Researcher: The target is a glutaredoxin domain-containing protein from Mycobacteriales, with this sequence: MWFVTDNSKTPGNDASTATSSDDTAAPLTMYTTSWCGYCARLKTALRSQGIEWAEIDIEADPKAAEFVGSVNGGNHVVPTVLYSDGSTATNPSITQVREKLAAL

The starting design is a 63-residue minibinder: QFREKYSKSEIAMVEQDANWVHEALKNGDSEEFISKLAEKFIKAHPKYADFFYEALEEIAAAQ

Where on the target does it sit?

Modeller: Its first two helices cover the target's loop residue Trp35 and the adjoining helix, which carries Gly37, Tyr38, Ala40 and Arg41. All structures and binding effects here are computed, with nothing measured.

Researcher: What happens when the binder's glutamine 16 goes to histidine and leucine 37 to glutamine?

Modeller: The variant is predicted to bind more tightly and becomes the running best. His16 keeps glutamine's contact with target Tyr38 and its hydrogen bond to the Val78 backbone. Leu37 rested against target Trp35, whereas Gln37 hydrogen-bonds to the backbone of Trp35 and Cys36 and meets Gly37. An amide may suit that exposed backbone, though the swaps are not separated.

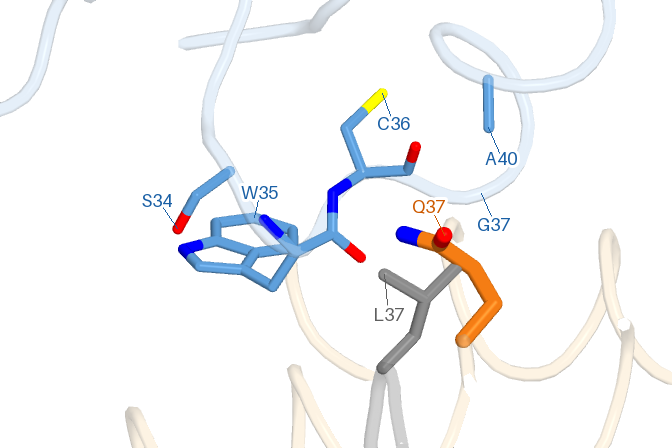
Leucine 37 to glutamine, with the old side chain gray, the new one orange, and target residues including Trp35, Cys36 and Gly37 blue. These views use one predicted model apiece and draw its polar contacts as dashes; the text follows the consensus of the predictions, so the two can differ.

Researcher: And asparagine 27 to aspartate with histidine 45 to asparagine?

Modeller: This pair comes out ahead in the prediction, and both carry forward. Asn27 only grazed target Arg41, while the negatively charged Asp27 forms a salt bridge with it. Asn45 gives up histidine's hydrogen bond and most of its contact with target Trp35, so the charge pairing plausibly outweighs that loss.

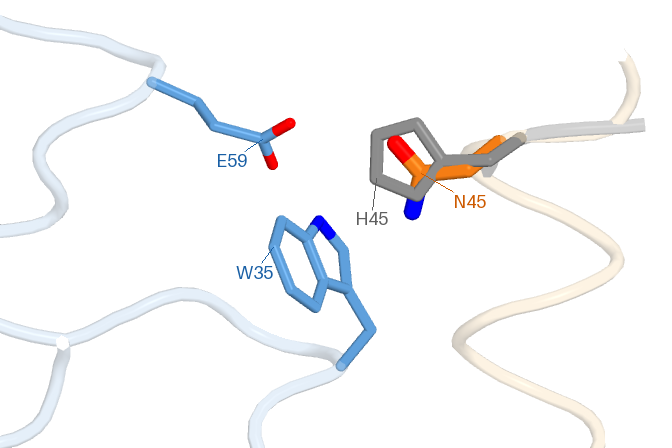
Histidine 45 to asparagine, with target Trp35 and Glu59.

Researcher: What about phenylalanine 41 to asparagine?

Modeller: It is predicted to bind far more weakly and is dropped. Asn41 still touches target Trp35 and adds a hydrogen bond to its backbone, but binder Lys40 loses Trp35 and His16 loses its bond to target Val78. A small amide probably cannot replace the phenyl ring's broad nonpolar surface.

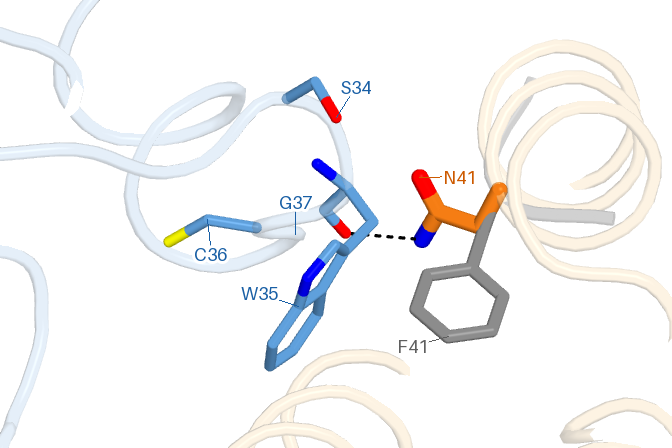
Phenylalanine 41 to asparagine near target Trp35, with the old binder laid onto the new pose.

Researcher: How does tryptophan 20 to glutamine fare?

Modeller: It falls far behind in the prediction, so the running best stands. Trp20 lay across target Gly37, Tyr38 and Arg41. The variant cannot be placed reliably, so I can only infer that losing the ring removes an important support.

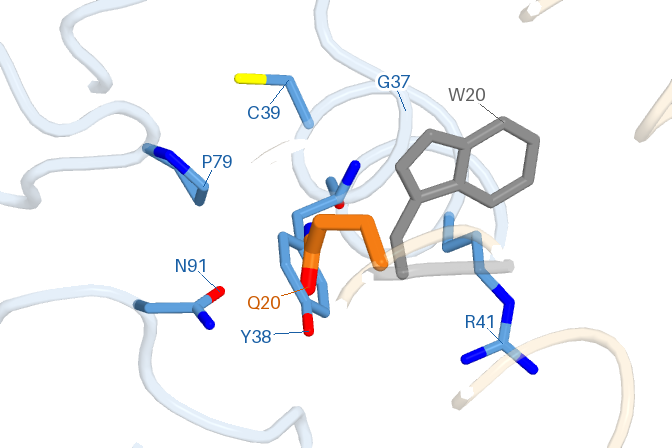
Tryptophan 20 to glutamine, laid onto the earlier design's pose beside target Gly37, Tyr38 and Arg41.

Researcher: And histidine 16 to leucine?

Modeller: That is predicted to impair binding, and histidine stays. His16 touched target Tyr38, Val77 and Asn91 and bonded to the Val78 backbone. Leucine retains only Tyr38, and its side chain cannot hydrogen-bond, which likely contributes.

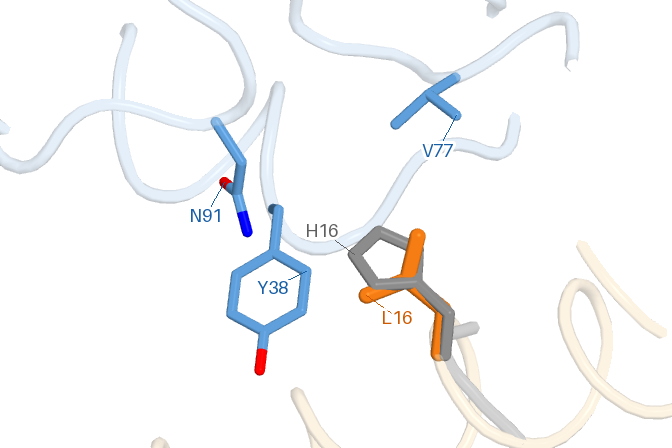
Histidine 16 to leucine near target Tyr38, Val77 and Asn91, with the old binder laid onto the new pose.

Researcher: What does tryptophan 20 to phenylalanine do?

Modeller: It is predicted to improve binding and joins the running best. Phe20 covers the same target residues, Gly37, Tyr38 and Arg41. Binder Met13 gains contact with target Trp35, while Asp17 and Glu23 gain hydrogen bonds to target Gly37 and Tyr38, respectively. Some other contacts lapse, but the smaller ring may let the first helix settle more snugly.

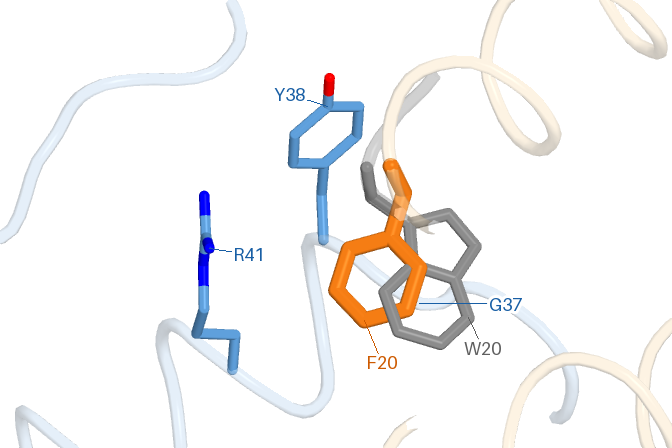
Tryptophan 20 to phenylalanine, with target Gly37, Tyr38 and Arg41.

Researcher: What of aspartate 29 to leucine, in the binder's loop?

Modeller: The variant is predicted to bind worse and is set aside. Leucine lies against target Arg41 without aspartate's salt bridge, and binder Phe33 loses that arginine too. Nonpolar contact seems a poor substitute for charge here.

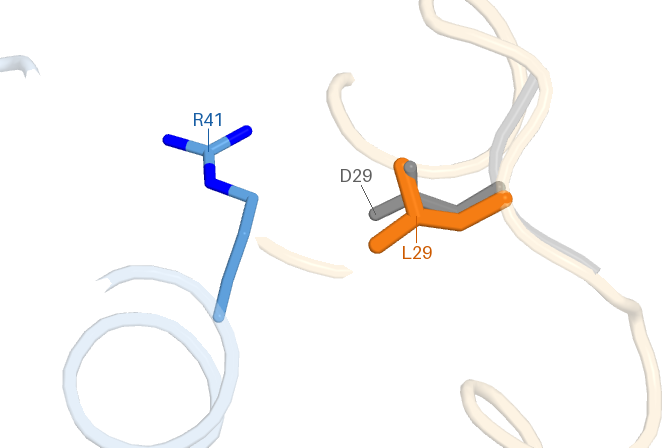
Aspartate 29 to leucine, with target Arg41.

Researcher: Serine 9 to aspartate, together with lysine 40 to asparagine?

Modeller: They come out behind in the prediction, and neither is kept. Position 9 skims target Asn75 either way, and position 40 still meets target Trp35. The contacts do not explain the decline.

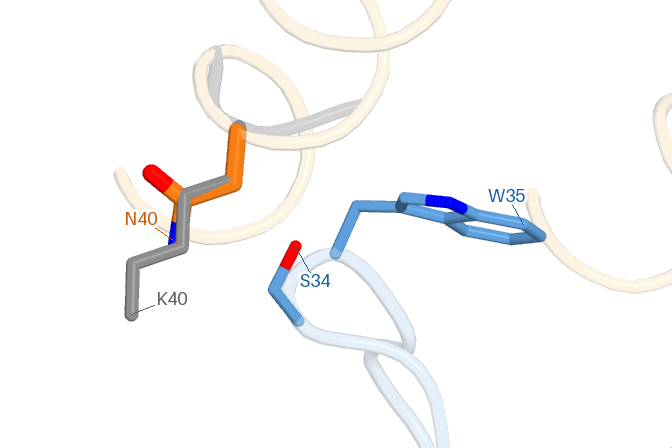
Lysine 40 to asparagine, with target Ser34 and Trp35.

Researcher: How about alanine 12 to tryptophan and asparagine 45 to tyrosine?

Modeller: This variant is predicted to bind more weakly, leaving the running best unchanged. Both old residues hardly reached the target. Trp12 now meets target Asn75 and Val77, while Tyr45 touches target Trp35 and hydrogen-bonds to Glu59. Why the added contact fails to help is unclear.

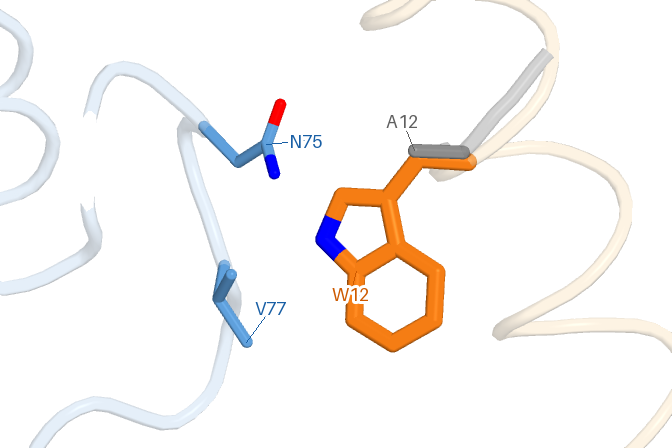
Alanine 12 to tryptophan, with target Asn75 and Val77.

Researcher: And aspartate 27 to glutamate with phenylalanine 33 to leucine?

Modeller: Together they are predicted to impair binding severely and are discarded. Glu27 preserves the salt bridge to target Arg41, but Leu33 loses phenylalanine's hold on target Ala40 and Arg41. The missing ring is the likelier cause, although the longer acid may share the blame.

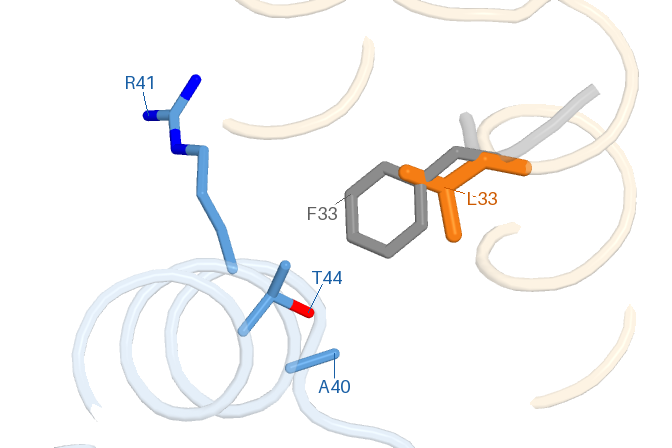
Phenylalanine 33 to leucine, with target Ala40, Arg41 and Thr44.

Researcher: What if histidine 16 goes back to glutamine and asparagine 45 to histidine?

Modeller: The result is predicted to bind worse, so His16 and Asn45 remain. Gln16 makes the same contacts with target Tyr38 and Val78, and His45 regains its hydrogen bond and contact with target Trp35. Nothing there accounts for the setback.

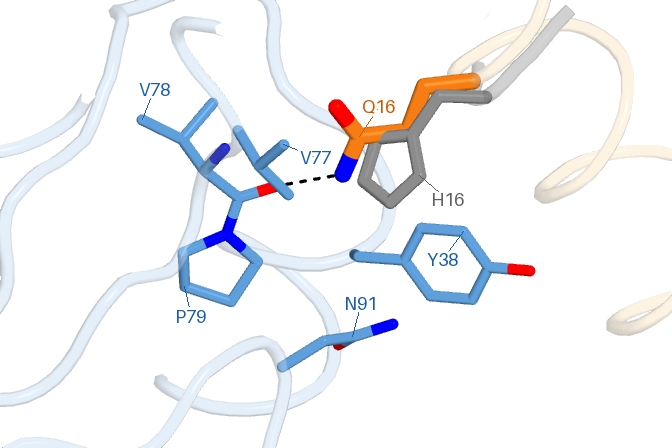
Histidine 16 to glutamine, with target Tyr38, Val77, Val78 and Asn91.

Researcher: Phenylalanine 20 to methionine, plus glutamate 23 to leucine?

Modeller: That pair lands far behind in the prediction and is dropped. Phe20 spanned target Gly37, Tyr38 and Arg41, and Glu23 hydrogen-bonded to Tyr38, but the variant has no dependable docked arrangement. This fits a need for an aromatic ring at position 20, without isolating it.

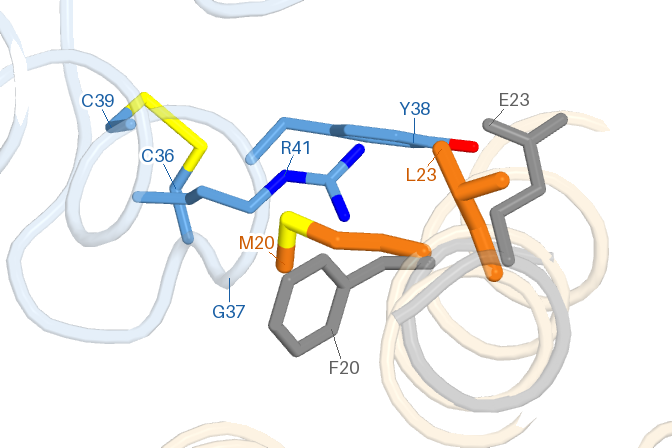
Phenylalanine 20 to methionine and glutamate 23 to leucine, laid onto the earlier design's pose near target Gly37, Tyr38 and Arg41.

Researcher: What about aspartate 17 to phenylalanine with aspartate 27 to glutamate?

Modeller: The variant is predicted to bind much worse, and both aspartates stay. Asp17 touched target Trp35 and bonded to the Gly37 backbone, whereas Phe17 merely brushes them. Binder Gln37 also loses target Gly37 and Ala40. Glu27 keeps its salt bridge, yet it appears in both this large decline and an earlier one, so it cannot be cleared.

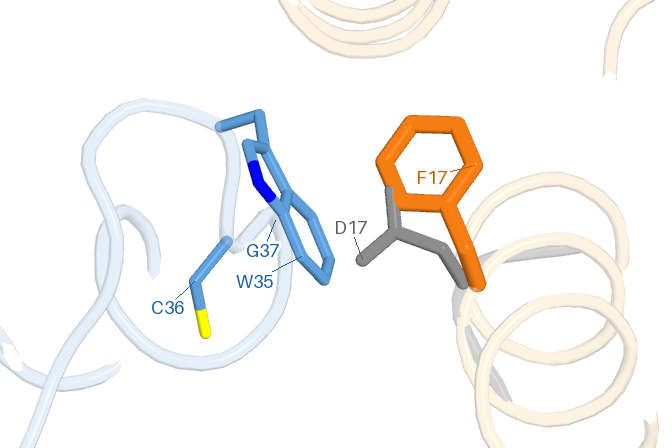
Aspartate 17 to phenylalanine, with target Trp35, Cys36 and Gly37.

Researcher: And aspartate 17 to glutamate?

Modeller: It is predicted to bind better and becomes the running best. Glu17 retains the contact with target Trp35 and the Gly37 backbone bond, and also reaches Cys36. The extra methylene probably adds reach while preserving a carboxylate that can accept a backbone hydrogen bond.

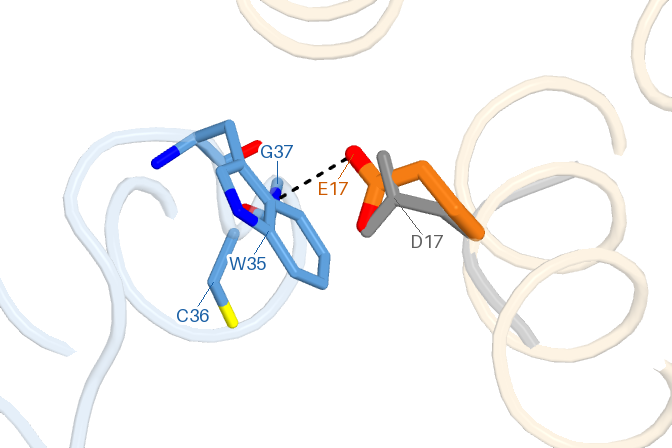
Aspartate 17 to glutamate, with target Trp35, Cys36 and Gly37.

Researcher: How do glutamine 1 to serine and alanine 12 to valine fare?

Modeller: They are predicted to improve binding, and both are kept. Position 1 makes no lasting target contact in either form. Val12 rests against target Asn75, which alanine scarcely reached. A modest increase in size may suit this edge, though serine could contribute.

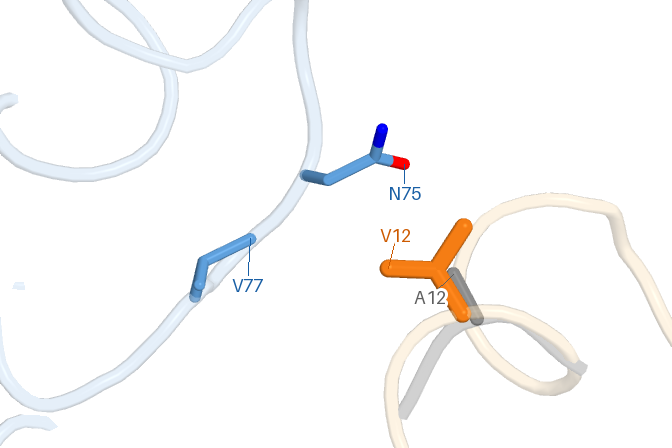
Alanine 12 to valine, with target Asn75 and Val77.

Researcher: Glutamate 23 to aspartate, with phenylalanine 33 to tryptophan?

Modeller: Predicted binding is about the same, so the running best stands. Asp23 still hydrogen-bonds to target Tyr38, and Trp33 still covers target Ala40 and Arg41. Binder Asn19 gains a bond to Tyr38 while Glu17 loses contact with target Trp35 and Cys36, so gains and losses may cancel.

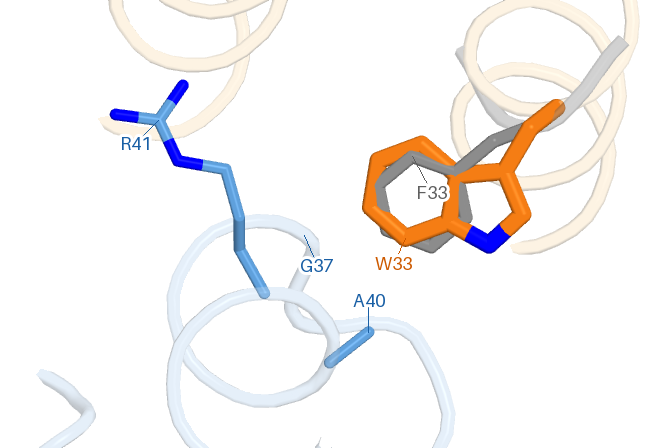
Phenylalanine 33 to tryptophan, with target Gly37, Ala40 and Arg41.

Researcher: And aspartate 29 to glutamate?

Modeller: It comes out roughly level in the prediction and is not adopted. Glu29 keeps the salt bridge to target Arg41 and also lies against it. Taken with the leucine variant, this suggests charge matters more than length here.

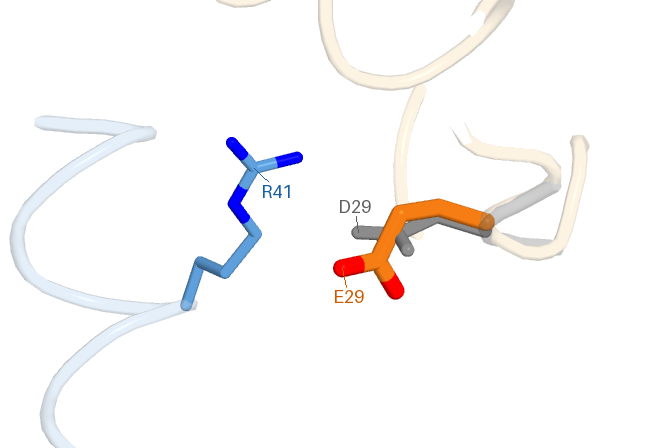
Aspartate 29 to glutamate, with target Arg41.

Researcher: Which design is best overall?

Modeller: The one carrying Ser1, Val12, His16, Glu17, Phe20, Asp27, Gln37 and Asn45. It is predicted to bind far better than the start, with a confidently modelled interface. Its sequence is: SFREKYSKSEIVMVEHEANFVHEALKDGDSEEFISKQAEKFIKANPKYADFFYEALEEIAAAQ

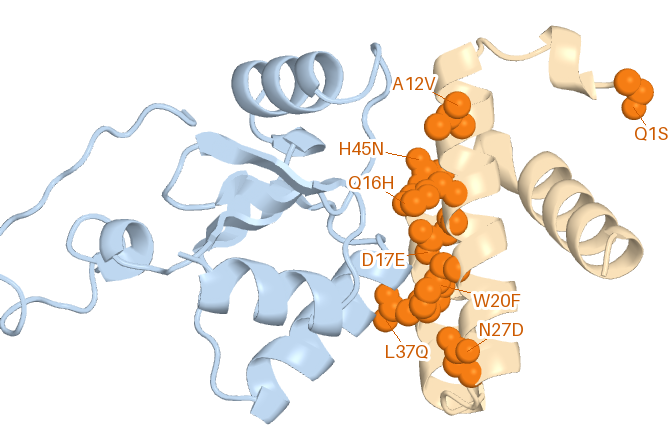
The whole final complex, with the target pale blue, the binder pale orange, and side chains that differ from the start as orange spheres.

Researcher: What does this target want from a binder?

Modeller: The predictions favor aromatic rings at three binder positions: 20 across target Gly37, Tyr38 and Arg41, preferably phenylalanine; 41 against target Trp35; and probably 33 over target Ala40 and Arg41.

They also favor polar side chains that reach the target's backbone, His16 to Val78 and Glu17 to Gly37, and acids at binder positions 27 and 29 to pair with target Arg41. An acid at 23 facing target Tyr38, glutamine at 37 and a compact valine at 12 fit too, though their support, like that for Asp27, comes from paired swaps.

The predictions argue against replacing those rings with nonaromatic residues, or putting hydrophobic side chains at 16, 17 or 29. Bulky aromatics at 12 and 45 together are also best avoided, since they add contact yet weaken predicted binding.